Scientist: The target is a PRC-barrel domain-containing protein from Actinomycetota, and the binder is a nanobody. Both are numbered sequentially along the chains shown here.

Target: MTAVELLNRRVVLDGIELGRVVDVILDETGERPVGFDVLCGDGSHRFLPYAIALIGGEQVEVGSPFALLERDQLDFYRRHGRALRS

Starting nanobody: QVQLVETGGGLVQTGGSLRLSCKASGRIIGIIYMGWFRQAPGKERDFVAKINWRVGRTTYADSVKGRFTISRDNASNMVYLLMNNLKPEDTAVYYCAASERVFSSGVRPSDYQYWGQGTQVTVSS

Co-folded model of the target and the binder:
Amino acid sequence: MTAVELLNRRVVLDGIELGRVVDVILDETGERPVGFDVLCGDGSHRFLPYAIALIGGEQVEVGSPFALLERDQLDFYRRHGRALRS
Amino acid sequence: QVQLVETGGGLVQTGGSLRLSCKASGRIIGIIYMGWFRQAPGKERDFVAKINWRVGRTTYADSVKGRFTISRDNASNMVYLLMNNLKPEDTAVYYCAASERVFSSGVRPSDYQYWGQGTQVTVSS
């Protein structure tokens, strides 16, 4: 799997688009994804943890709207790791 | 796609030093790590060194630890291999490689999607 192939994928709950992957956040080694920066329909950026994302061939699926964490979690993971687009 | 061009190969005496350079160009946003491999005639490509593109963490083959140093300059999209205390067994074609793979060790040629054309290093007695 490559990190770049995940960019621009739709994030979907039960067939409804919640947002779109705009960046991949790598861990402190720079080699393992920890999650995604998701641009939501309201213009907000939220963090989707890699461990709870269902990565399909065309889209990323989540089981709950609570899978998308708030901006402070996104900022934490950006600070402790490396964004693909950094 | 990513293009890689090696330079700096040549003929050098045992005990000498040489620095290889690799220029990366194209769509480099996807690169996770870069590496150097080498291939002597009739042999498989062997891992030499790897560097993480964003963090700079390095990994070396045991046969080159303490003698070779991999480094990078992300402002110029360059990766270097400084080779000190060269030995005849270091004679090979050296290849720069780049990988977009996550969750991979980066010590196998199959982990890398992009390759340079290679540069010859010959170490004479």

Every structure and every change in binding we discuss is computed by a model, not measured in a lab.

Do p.Ile29Leu in CDR1 with p.Phe103Trp and p.Ser104Val in CDR3 improve binding, or are they a liability?

Colleague: Together they're a liability, with a large predicted loss. In the starting design, Ile29 packs against target Arg85. Phe103 lies over target Met1, Arg32, Pro33 and Tyr50, and its backbone hydrogen-bonds with the backbone of target Glu31. Ser104 only grazes Glu31. The model can't settle on a pose for the mutant, so there are no new contacts to read. Perhaps the larger Trp doesn't fit where Phe did, but three mutations arrive together and none can be singled out.

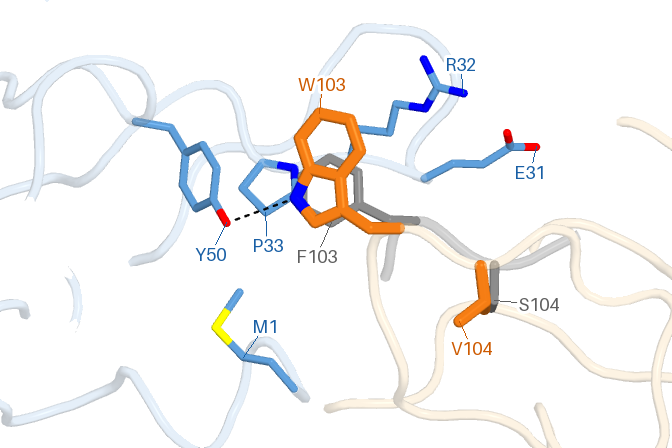
With the old side chains in gray, the new ones in orange and the target in blue, p.Phe103Trp and p.Ser104Val are shown near target Met1, Glu31, Arg32, Pro33 and Tyr50. These views use one predicted model apiece and draw its polar contacts as dashes; the text counts only contacts that most of the models share.

Scientist: If we introduced p.Arg54Thr in CDR2 and p.Arg101Leu in CDR3, should we expect the binder to improve?

Colleague: No, expect a steep decline, as far as the predictions go. The starting design remains the running best. Its Arg54 packs on target Arg82 and Leu84, and its side chain hydrogen-bonds to the backbone of Leu84. Arg101 makes only marginal contact with target Met1 and Thr2. No reliable placement comes out for the mutant. A likely reason is that Thr is too short to replace Arg54's reach, though the pair doesn't separate that from the change at 101.

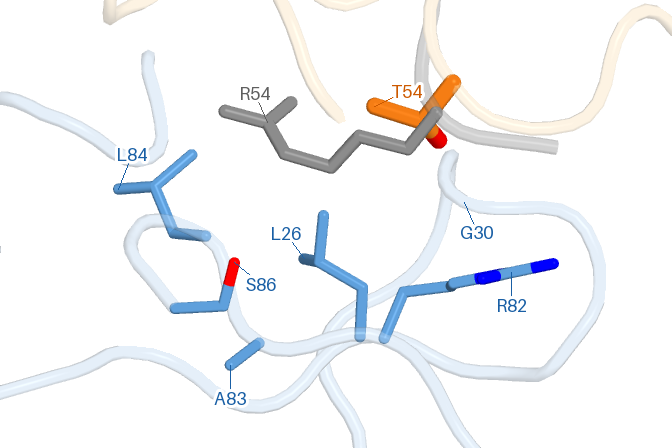
p.Arg54Thr is shown with target Leu26, Gly30, Arg82, Ala83, Leu84 and Ser86.

Scientist: How would p.Ile29Gln, on its own, change the binder's engagement with the target?

Colleague: It weakens engagement sharply, by prediction. This time the mutation stands alone, so the fall belongs to it. Ile29 is a greasy CDR1 side chain resting on target Arg85; Gln is similar in reach but polar. The model loses confidence in the whole pose. My inference is that a polar, uncharged side chain gives up hydrophobic packing here without finding a good replacement.

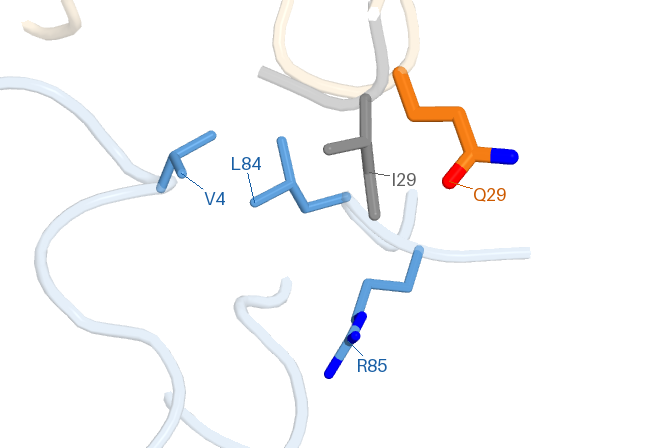
p.Ile29Gln is shown with target Val4, Leu84 and Arg85.

Scientist: Assume p.Gly30Ile in CDR1, p.Lys50Leu in CDR2 and p.Arg101Gly in CDR3 were introduced. Is binding to the target predicted to drop?

Colleague: Yes, predicted to drop, and by a lot. In the running best, Lys50 forms a salt bridge with target Glu31, Gly30 just brushes Val4, and Arg101 lightly touches Met1 and Thr2. Leu50 can't form that salt bridge, which may contribute, since it leaves Glu31's charge without its partner. But with an uncertain pose and three mutations at once, the blame can't be divided.

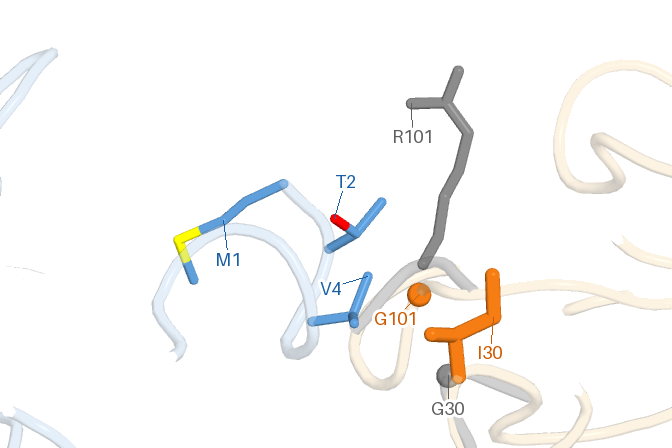
p.Arg101Gly and p.Gly30Ile are laid onto the earlier design's pose, with target Met1, Thr2 and Val4.

Scientist: Do p.Ile29Asp in CDR1 and p.Glu100Tyr in CDR3 compromise recognition of the target?

Colleague: Yes, recognition is badly compromised in the prediction. Ile29 sits on target Arg85, and Glu100 packs against target Thr2. On paper, Asp29 could attract positively charged Arg85, yet no dependable pose emerges. The contacts don't explain why, and the mutant doesn't show which mutation does the harm.

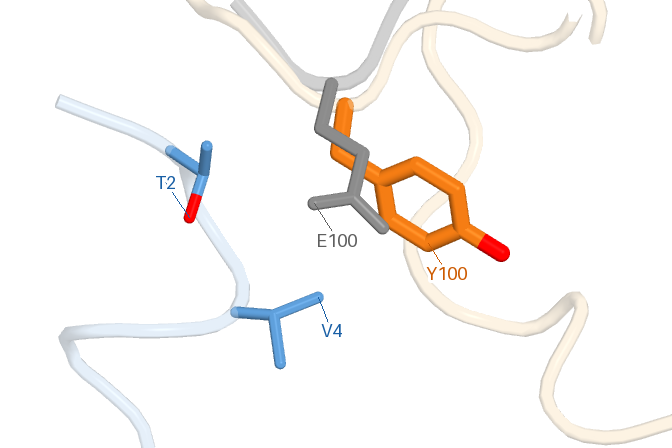
p.Glu100Tyr is shown with target Thr2 and Val4.

Scientist: Claim: the p.Ile29Arg variant and the running best bind the target about equally. True or false?

Colleague: False; the variant is predicted to bind far worse. It's a single mutation again, so the result is attributable. Ile29 packs on target Arg85, and the replacement puts a positive charge next to another positive charge. Repulsion is a reasonable inference, although the pose is too uncertain to show where Arg29 ends up.

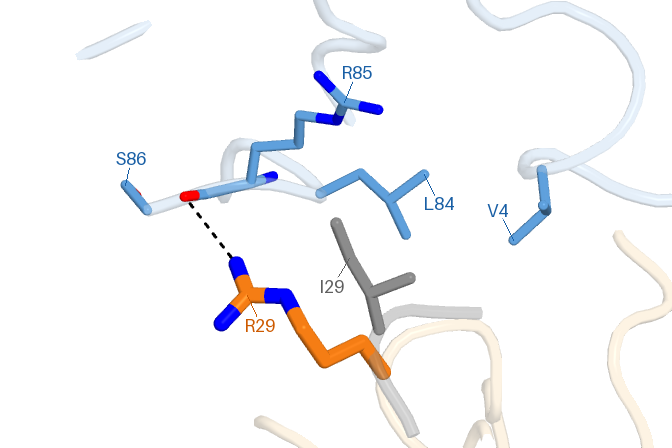
p.Ile29Arg is shown with target Val4, Leu84, Arg85 and Ser86.

Scientist: Does p.Ile29Ser in CDR1, paired with p.Arg57Lys in CDR2, improve binding, or is the pair a liability?

Colleague: It's a liability, again with a large predicted loss. The starting design is still the running best. Its Arg57 is at the edge of the interface, just reaching target Thr29, and Lys keeps the positive charge. Ser29 is small and polar, so it probably gives up most of Ile29's packing on target Arg85. That makes position 29 the likelier culprit, but the pair leaves it unproven.

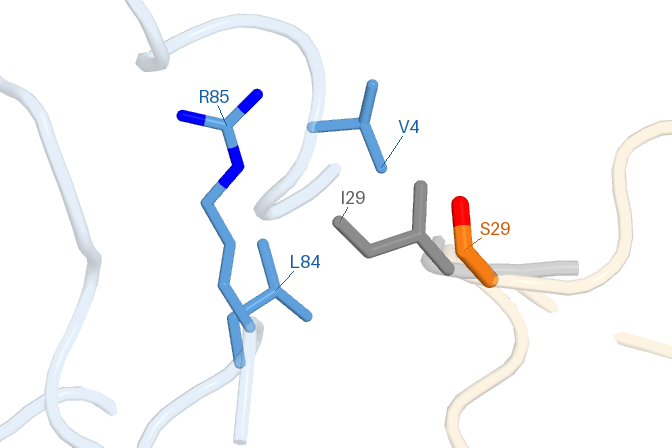
p.Ile29Ser is shown with target Val4, Leu84 and Arg85.

Scientist: If we introduced p.Ile29Met in CDR1 and p.Asn52Tyr in CDR2, should we expect the binder to improve?

Colleague: No, expect a marked decline on these predictions. Asn52's side chain hydrogen-bonds to the backbone of target Thr29 and Gly30 and to Glu31, and it also packs on Gly30. Tyr is much bulkier and may not fit in that space. Met29 stays hydrophobic, but it too changes the contact with Arg85. With no trustworthy pose, the two effects stay tangled.

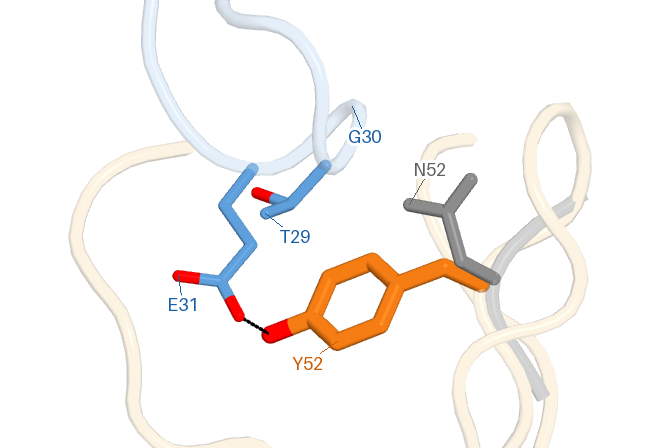
p.Asn52Tyr is shown with target Thr29, Gly30 and Glu31.

Scientist: How would p.Ile29Leu in CDR1 and p.Phe103Leu in CDR3 together change the binder's engagement with the target?

Colleague: They weaken engagement greatly, according to the model. Phe103 covers target Met1, Arg32, Pro33 and Tyr50 with an aromatic ring. Leu is hydrophobic too, but smaller and without the ring, so it probably covers less. Ile29Leu also came with the first mutant, and in neither case is it alone, so its own effect stays unknown. The model offers no firm pose here either.

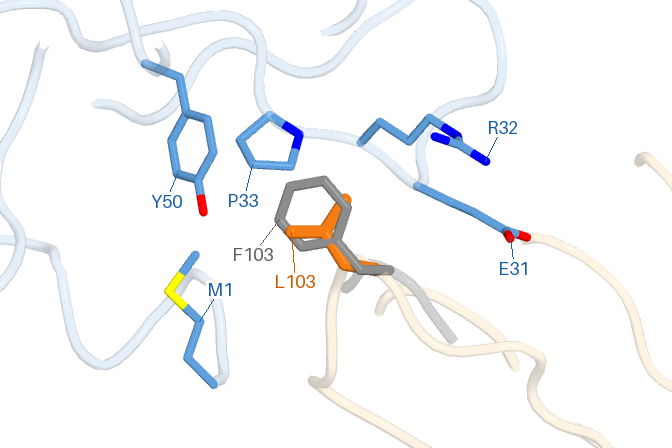
p.Phe103Leu is shown with target Met1, Glu31, Arg32, Pro33 and Tyr50.

Scientist: Assume p.Ile29Pro in CDR1 and p.Arg101Asn in CDR3 were introduced. Is binding to the target predicted to drop?

Colleague: Yes, predicted to drop a long way. Pro restricts the backbone, so it may change the shape of the loop that holds residue 29 against target Arg85. Arg101 has only faint contact with target Met1 and Thr2, and Asn is shorter and uncharged. That loop argument is only an inference: the pose is unresolved and the mutations aren't separated.

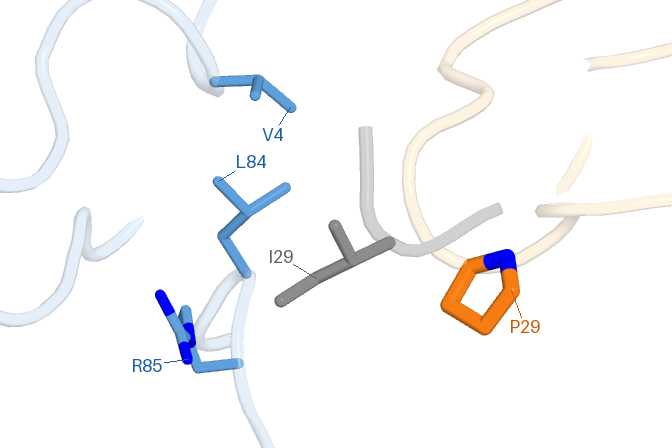
p.Ile29Pro is shown with target Val4, Leu84 and Arg85.

Scientist: Does p.Phe103Glu, by itself in CDR3, compromise recognition of the target?

Colleague: Yes, recognition is plainly compromised in the prediction, though this mutant does get a readable pose. Glu103 keeps the backbone hydrogen bond with target Glu31 and the packing on Pro33 and Tyr50, and it adds a hydrogen bond to Tyr50. It loses the packing on Met1 and Arg32. Nearby, Val102 picks up Ala3. The new polar contact apparently doesn't make up for the lost aromatic surface.

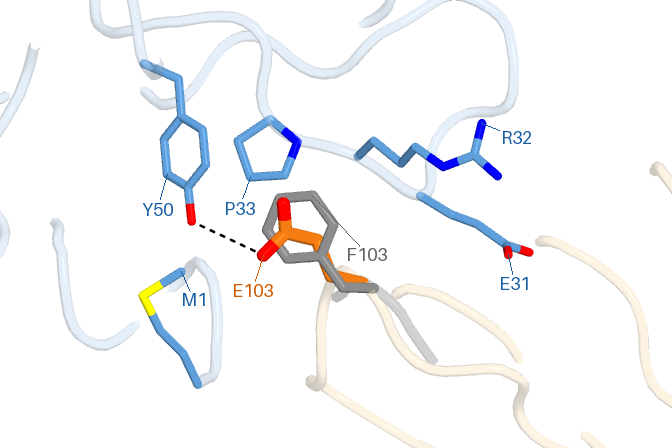
p.Phe103Glu is shown with target Met1, Glu31, Arg32, Pro33 and Tyr50.

Scientist: Claim: the variant with p.Ile29Tyr in CDR1 and p.Val102Leu in CDR3 binds the target about as well as the running best. True or false?

Colleague: False; the variant is predicted to bind better, and it becomes the running best. Tyr29 moves from Arg85 to pack on target Leu84. Val102 already packs on Met1 and Pro33 and shares a backbone hydrogen bond with Met1; Leu102 keeps all that and also reaches Thr2 and Ala3. Elsewhere, Tyr33 gains a hydrogen bond to Glu31, while Lys50 loses its salt bridge with Glu31 and Asn52 lets go of Gly30. Larger side chains filling more of the surface is a fair inference, but the credit is shared.

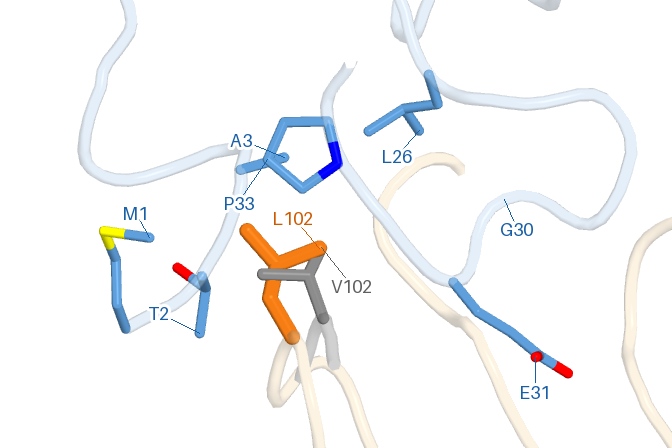
p.Val102Leu is shown with target Met1, Thr2, Ala3, Leu26, Gly30, Glu31 and Pro33.

Scientist: Working from that design, do p.Ile32Met and p.Tyr33Trp in CDR1 with p.Arg54Ser in CDR2 improve binding, or are they a liability?

Colleague: They're a liability, with a large predicted loss. Ile32 packs on target Glu31, whereas Met32 turns to Leu26. Trp33 still packs on Glu31 but lacks Tyr33's hydrogen bond to it. Arg54 packs on Thr29 and Arg82; Ser54 keeps only Arg82. Tyr29 also comes away from Leu84. Lost polar contact at 33 and lost reach at 54 are both plausible causes, and the mutant can't rank them.

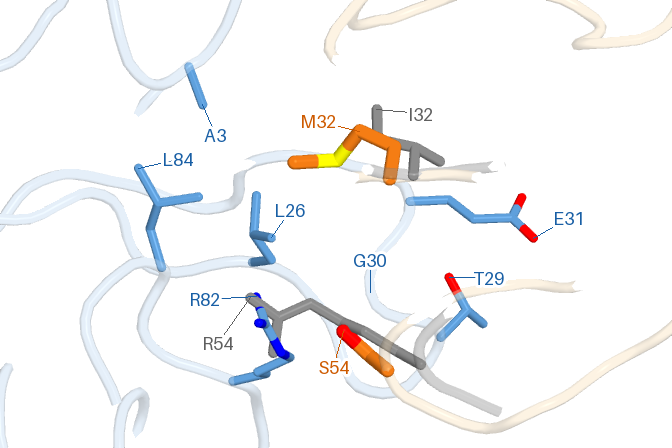
p.Arg54Ser and p.Ile32Met are shown with target Ala3, Leu26, Thr29, Gly30, Glu31, Arg82 and Leu84.

Scientist: If we introduced p.Gly30Gln in CDR1 and p.Arg54Ser in CDR2 into the running best, should we expect the binder to improve?

Colleague: No, expect a severe decline, computationally speaking. Gly30 has slight contact with target Val4 and Leu84, and Gln puts a sizeable side chain where there was none. Ser54 is again much shorter than the Arg that packs on Thr29 and Arg82. Either change could unsettle the fit, but the model finds no convincing pose that would tell us which.

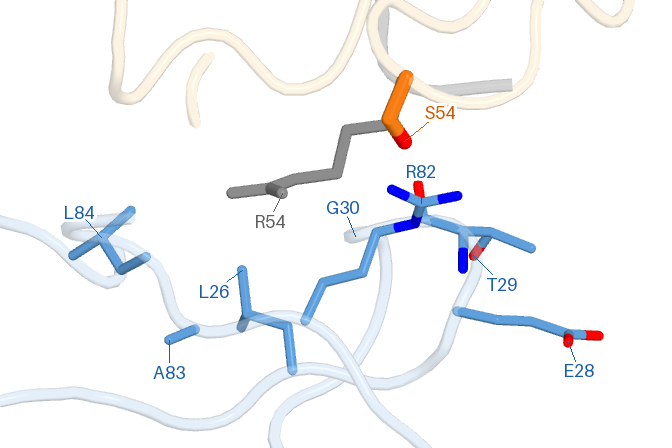
p.Arg54Ser is laid onto the earlier design's pose, with target Leu26, Glu28, Thr29, Gly30, Arg82, Ala83 and Leu84.

Scientist: How would p.Ile28Thr in CDR1, p.Lys50Arg in CDR2 and p.Ser110Glu in CDR3 change the binder's engagement with the target?

Colleague: Together they strengthen engagement, by prediction, and all three carry forward in the new running best. None of these positions holds a steady contact with the target before or after. The one gain is elsewhere: Phe103's backbone hydrogen-bonds with the backbone of target Glu31. The contacts don't really explain the improvement, and it can't be assigned to any one mutation.

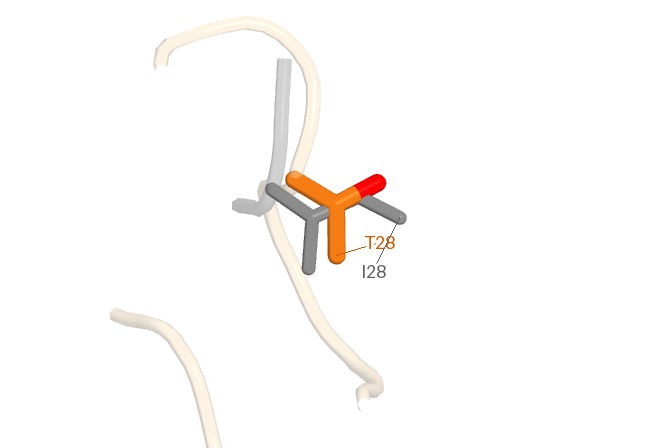
p.Ile28Thr is shown, with no target residue close enough to be drawn.

Scientist: Assume p.Asn52Ile in CDR2 were introduced into that design. Is binding to the target predicted to drop?

Colleague: No, it's predicted to rise, and this single mutation becomes part of the running best. Asn52 hydrogen-bonds to the backbone of target Thr29 and to Glu31. Ile52 gives up both and packs on Glu31 instead. Around it, Tyr29 adds packing on Leu7 and Arg85, and Arg54 reaches Leu26 while easing away from the like charge of Arg82. Hydrophobic packing seems to suit this spot better than Asn's polar contacts, though the shifts nearby may matter as much.

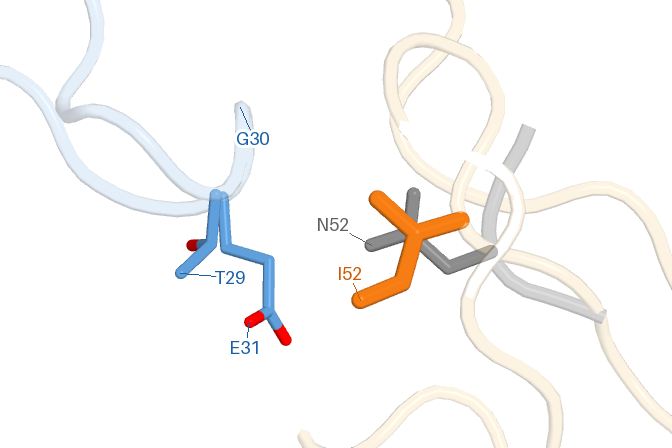
p.Asn52Ile is shown with target Thr29, Gly30 and Glu31.

Scientist: Do p.Tyr29Arg in CDR1 and p.Val55Thr in CDR2 compromise recognition of the target?

Colleague: Yes, recognition is plainly compromised in the prediction. Tyr29 packs on target Leu7, Leu84 and Arg85; Arg29 loses Leu7 and brings its positive charge close to Arg85. Thr55 gains a hydrogen bond to the backbone of Thr29 but loses Val55's packing on Arg82. Arg54 also drops its hydrogen bond to Leu84's backbone. Arg50 gains a salt bridge with Glu31, yet that doesn't rescue the mutant. Like charges at 29 are a sensible suspect, but the pair isn't separated.

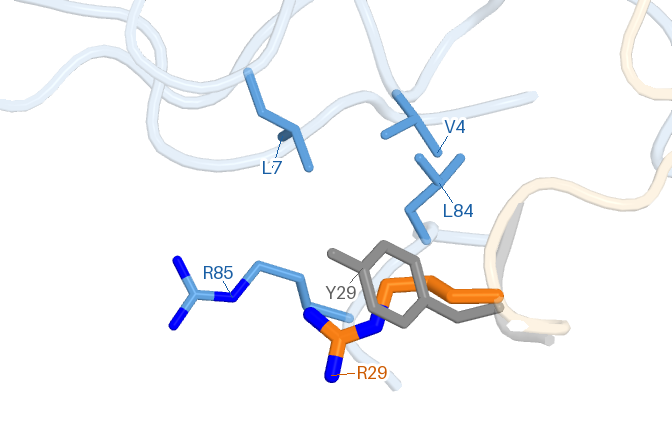
p.Tyr29Arg is shown with target Val4, Leu7, Leu84 and Arg85.

Scientist: Claim: the p.Leu102Tyr variant and the running best bind the target about equally. True or false?

Colleague: False; the variant is predicted to bind far worse. Tyr102 actually touches more of the target, adding Leu6 and Tyr50, with a hydrogen bond to Tyr50. But Leu102's backbone hydrogen bond with Met1 is gone, Phe103 comes off Met1, and Arg54 no longer packs on Gly30 or Leu84. I infer that Tyr is too bulky here and disturbs its neighbors.

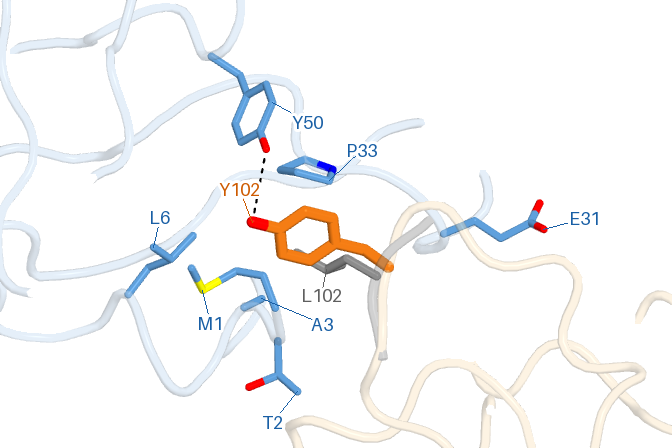
p.Leu102Tyr is shown with target Met1, Thr2, Ala3, Leu6, Glu31, Pro33 and Tyr50.

Scientist: Does p.Ile52Val in CDR2 improve binding, or is it a liability?

Colleague: Neither; it's predicted to be neutral, so Ile52 stays. Val52 still packs on target Glu31 and adds Gly30, while Arg54 lets go of Gly30. Val is only slightly smaller than Ile and just as hydrophobic, which probably explains the similar result.

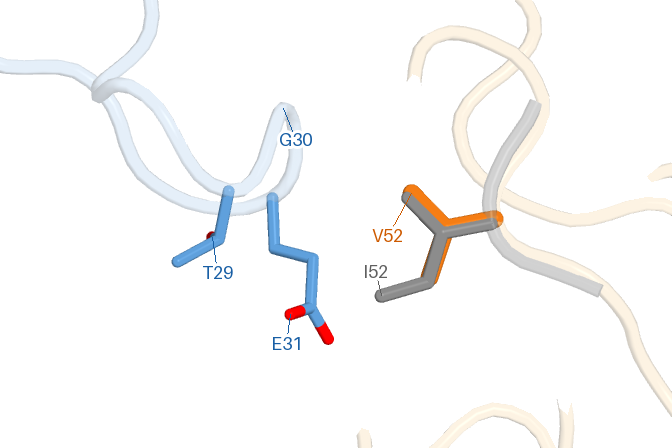
p.Ile52Val is shown with target Thr29, Gly30 and Glu31.

Scientist: So which design ends up best overall?

Colleague: The one that took on p.Asn52Ile, which also carries Thr28, Tyr29, Arg50, Leu102 and Glu110. Its predicted improvement over the start is large, and its modelled interface is confident. Whether it truly binds is unknown.

Final nanobody: QVQLVETGGGLVQTGGSLRLSCKASGRTYGIIYMGWFRQAPGKERDFVARIIWRVGRTTYADSVKGRFTISRDNASNMVYLLMNNLKPEDTAVYYCAASERLFSSGVRPEDYQYWGQGTQVTVSS

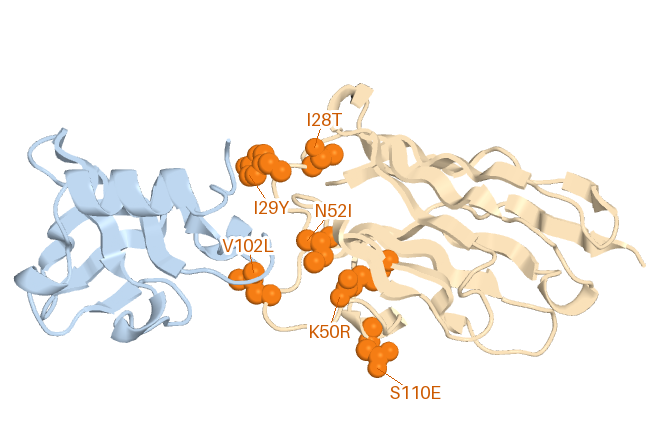
The whole final complex has the target in pale blue, the binder in pale orange and the side chains that differ from the start as orange spheres.

Scientist: What does this target want from a binder?

Colleague: The predictions favor a mostly hydrophobic contact surface with a few well-placed polar groups. In CDR3, they favor Phe at 103, over target Met1, Arg32, Pro33 and Tyr50. Glu there does worse on its own; Trp and Leu appear only in losing combinations. Beside it, a mid-sized aliphatic side chain suits 102, where the backbone also bonds with Met1. Leu came in with an improving pair, while Tyr alone is a large setback.

In CDR1, Tyr is the best choice seen at 29, against Leu7, Leu84 and Arg85, though it arrived together with Leu102. Avoid Gln or Arg in place of Ile there: each fails alone, and Arg fares poorly again when it replaces Tyr alongside Thr55. Tyr33 is worth keeping for its packing and hydrogen bond on Glu31, although Trp was tried only in company.

In CDR2, the predictions favor Ile or Val at 52, packing on Glu31, over Asn. Keep the long, positively charged Arg at 54, which packs on Leu26, Gly30, Arg82 and Leu84 and bonds to Leu84's backbone. Every mutant that shortens it does far worse, but always with other mutations present. Gly30 deserves the same caution, since both larger replacements came in losing combinations.

A salt bridge to Glu31 from position 50 looks optional: the design improved after losing it, and regaining it didn't save a weaker mutant. The broader lesson is that a new hydrogen bond or extra contact doesn't guarantee better predicted binding if it disturbs the packing around it.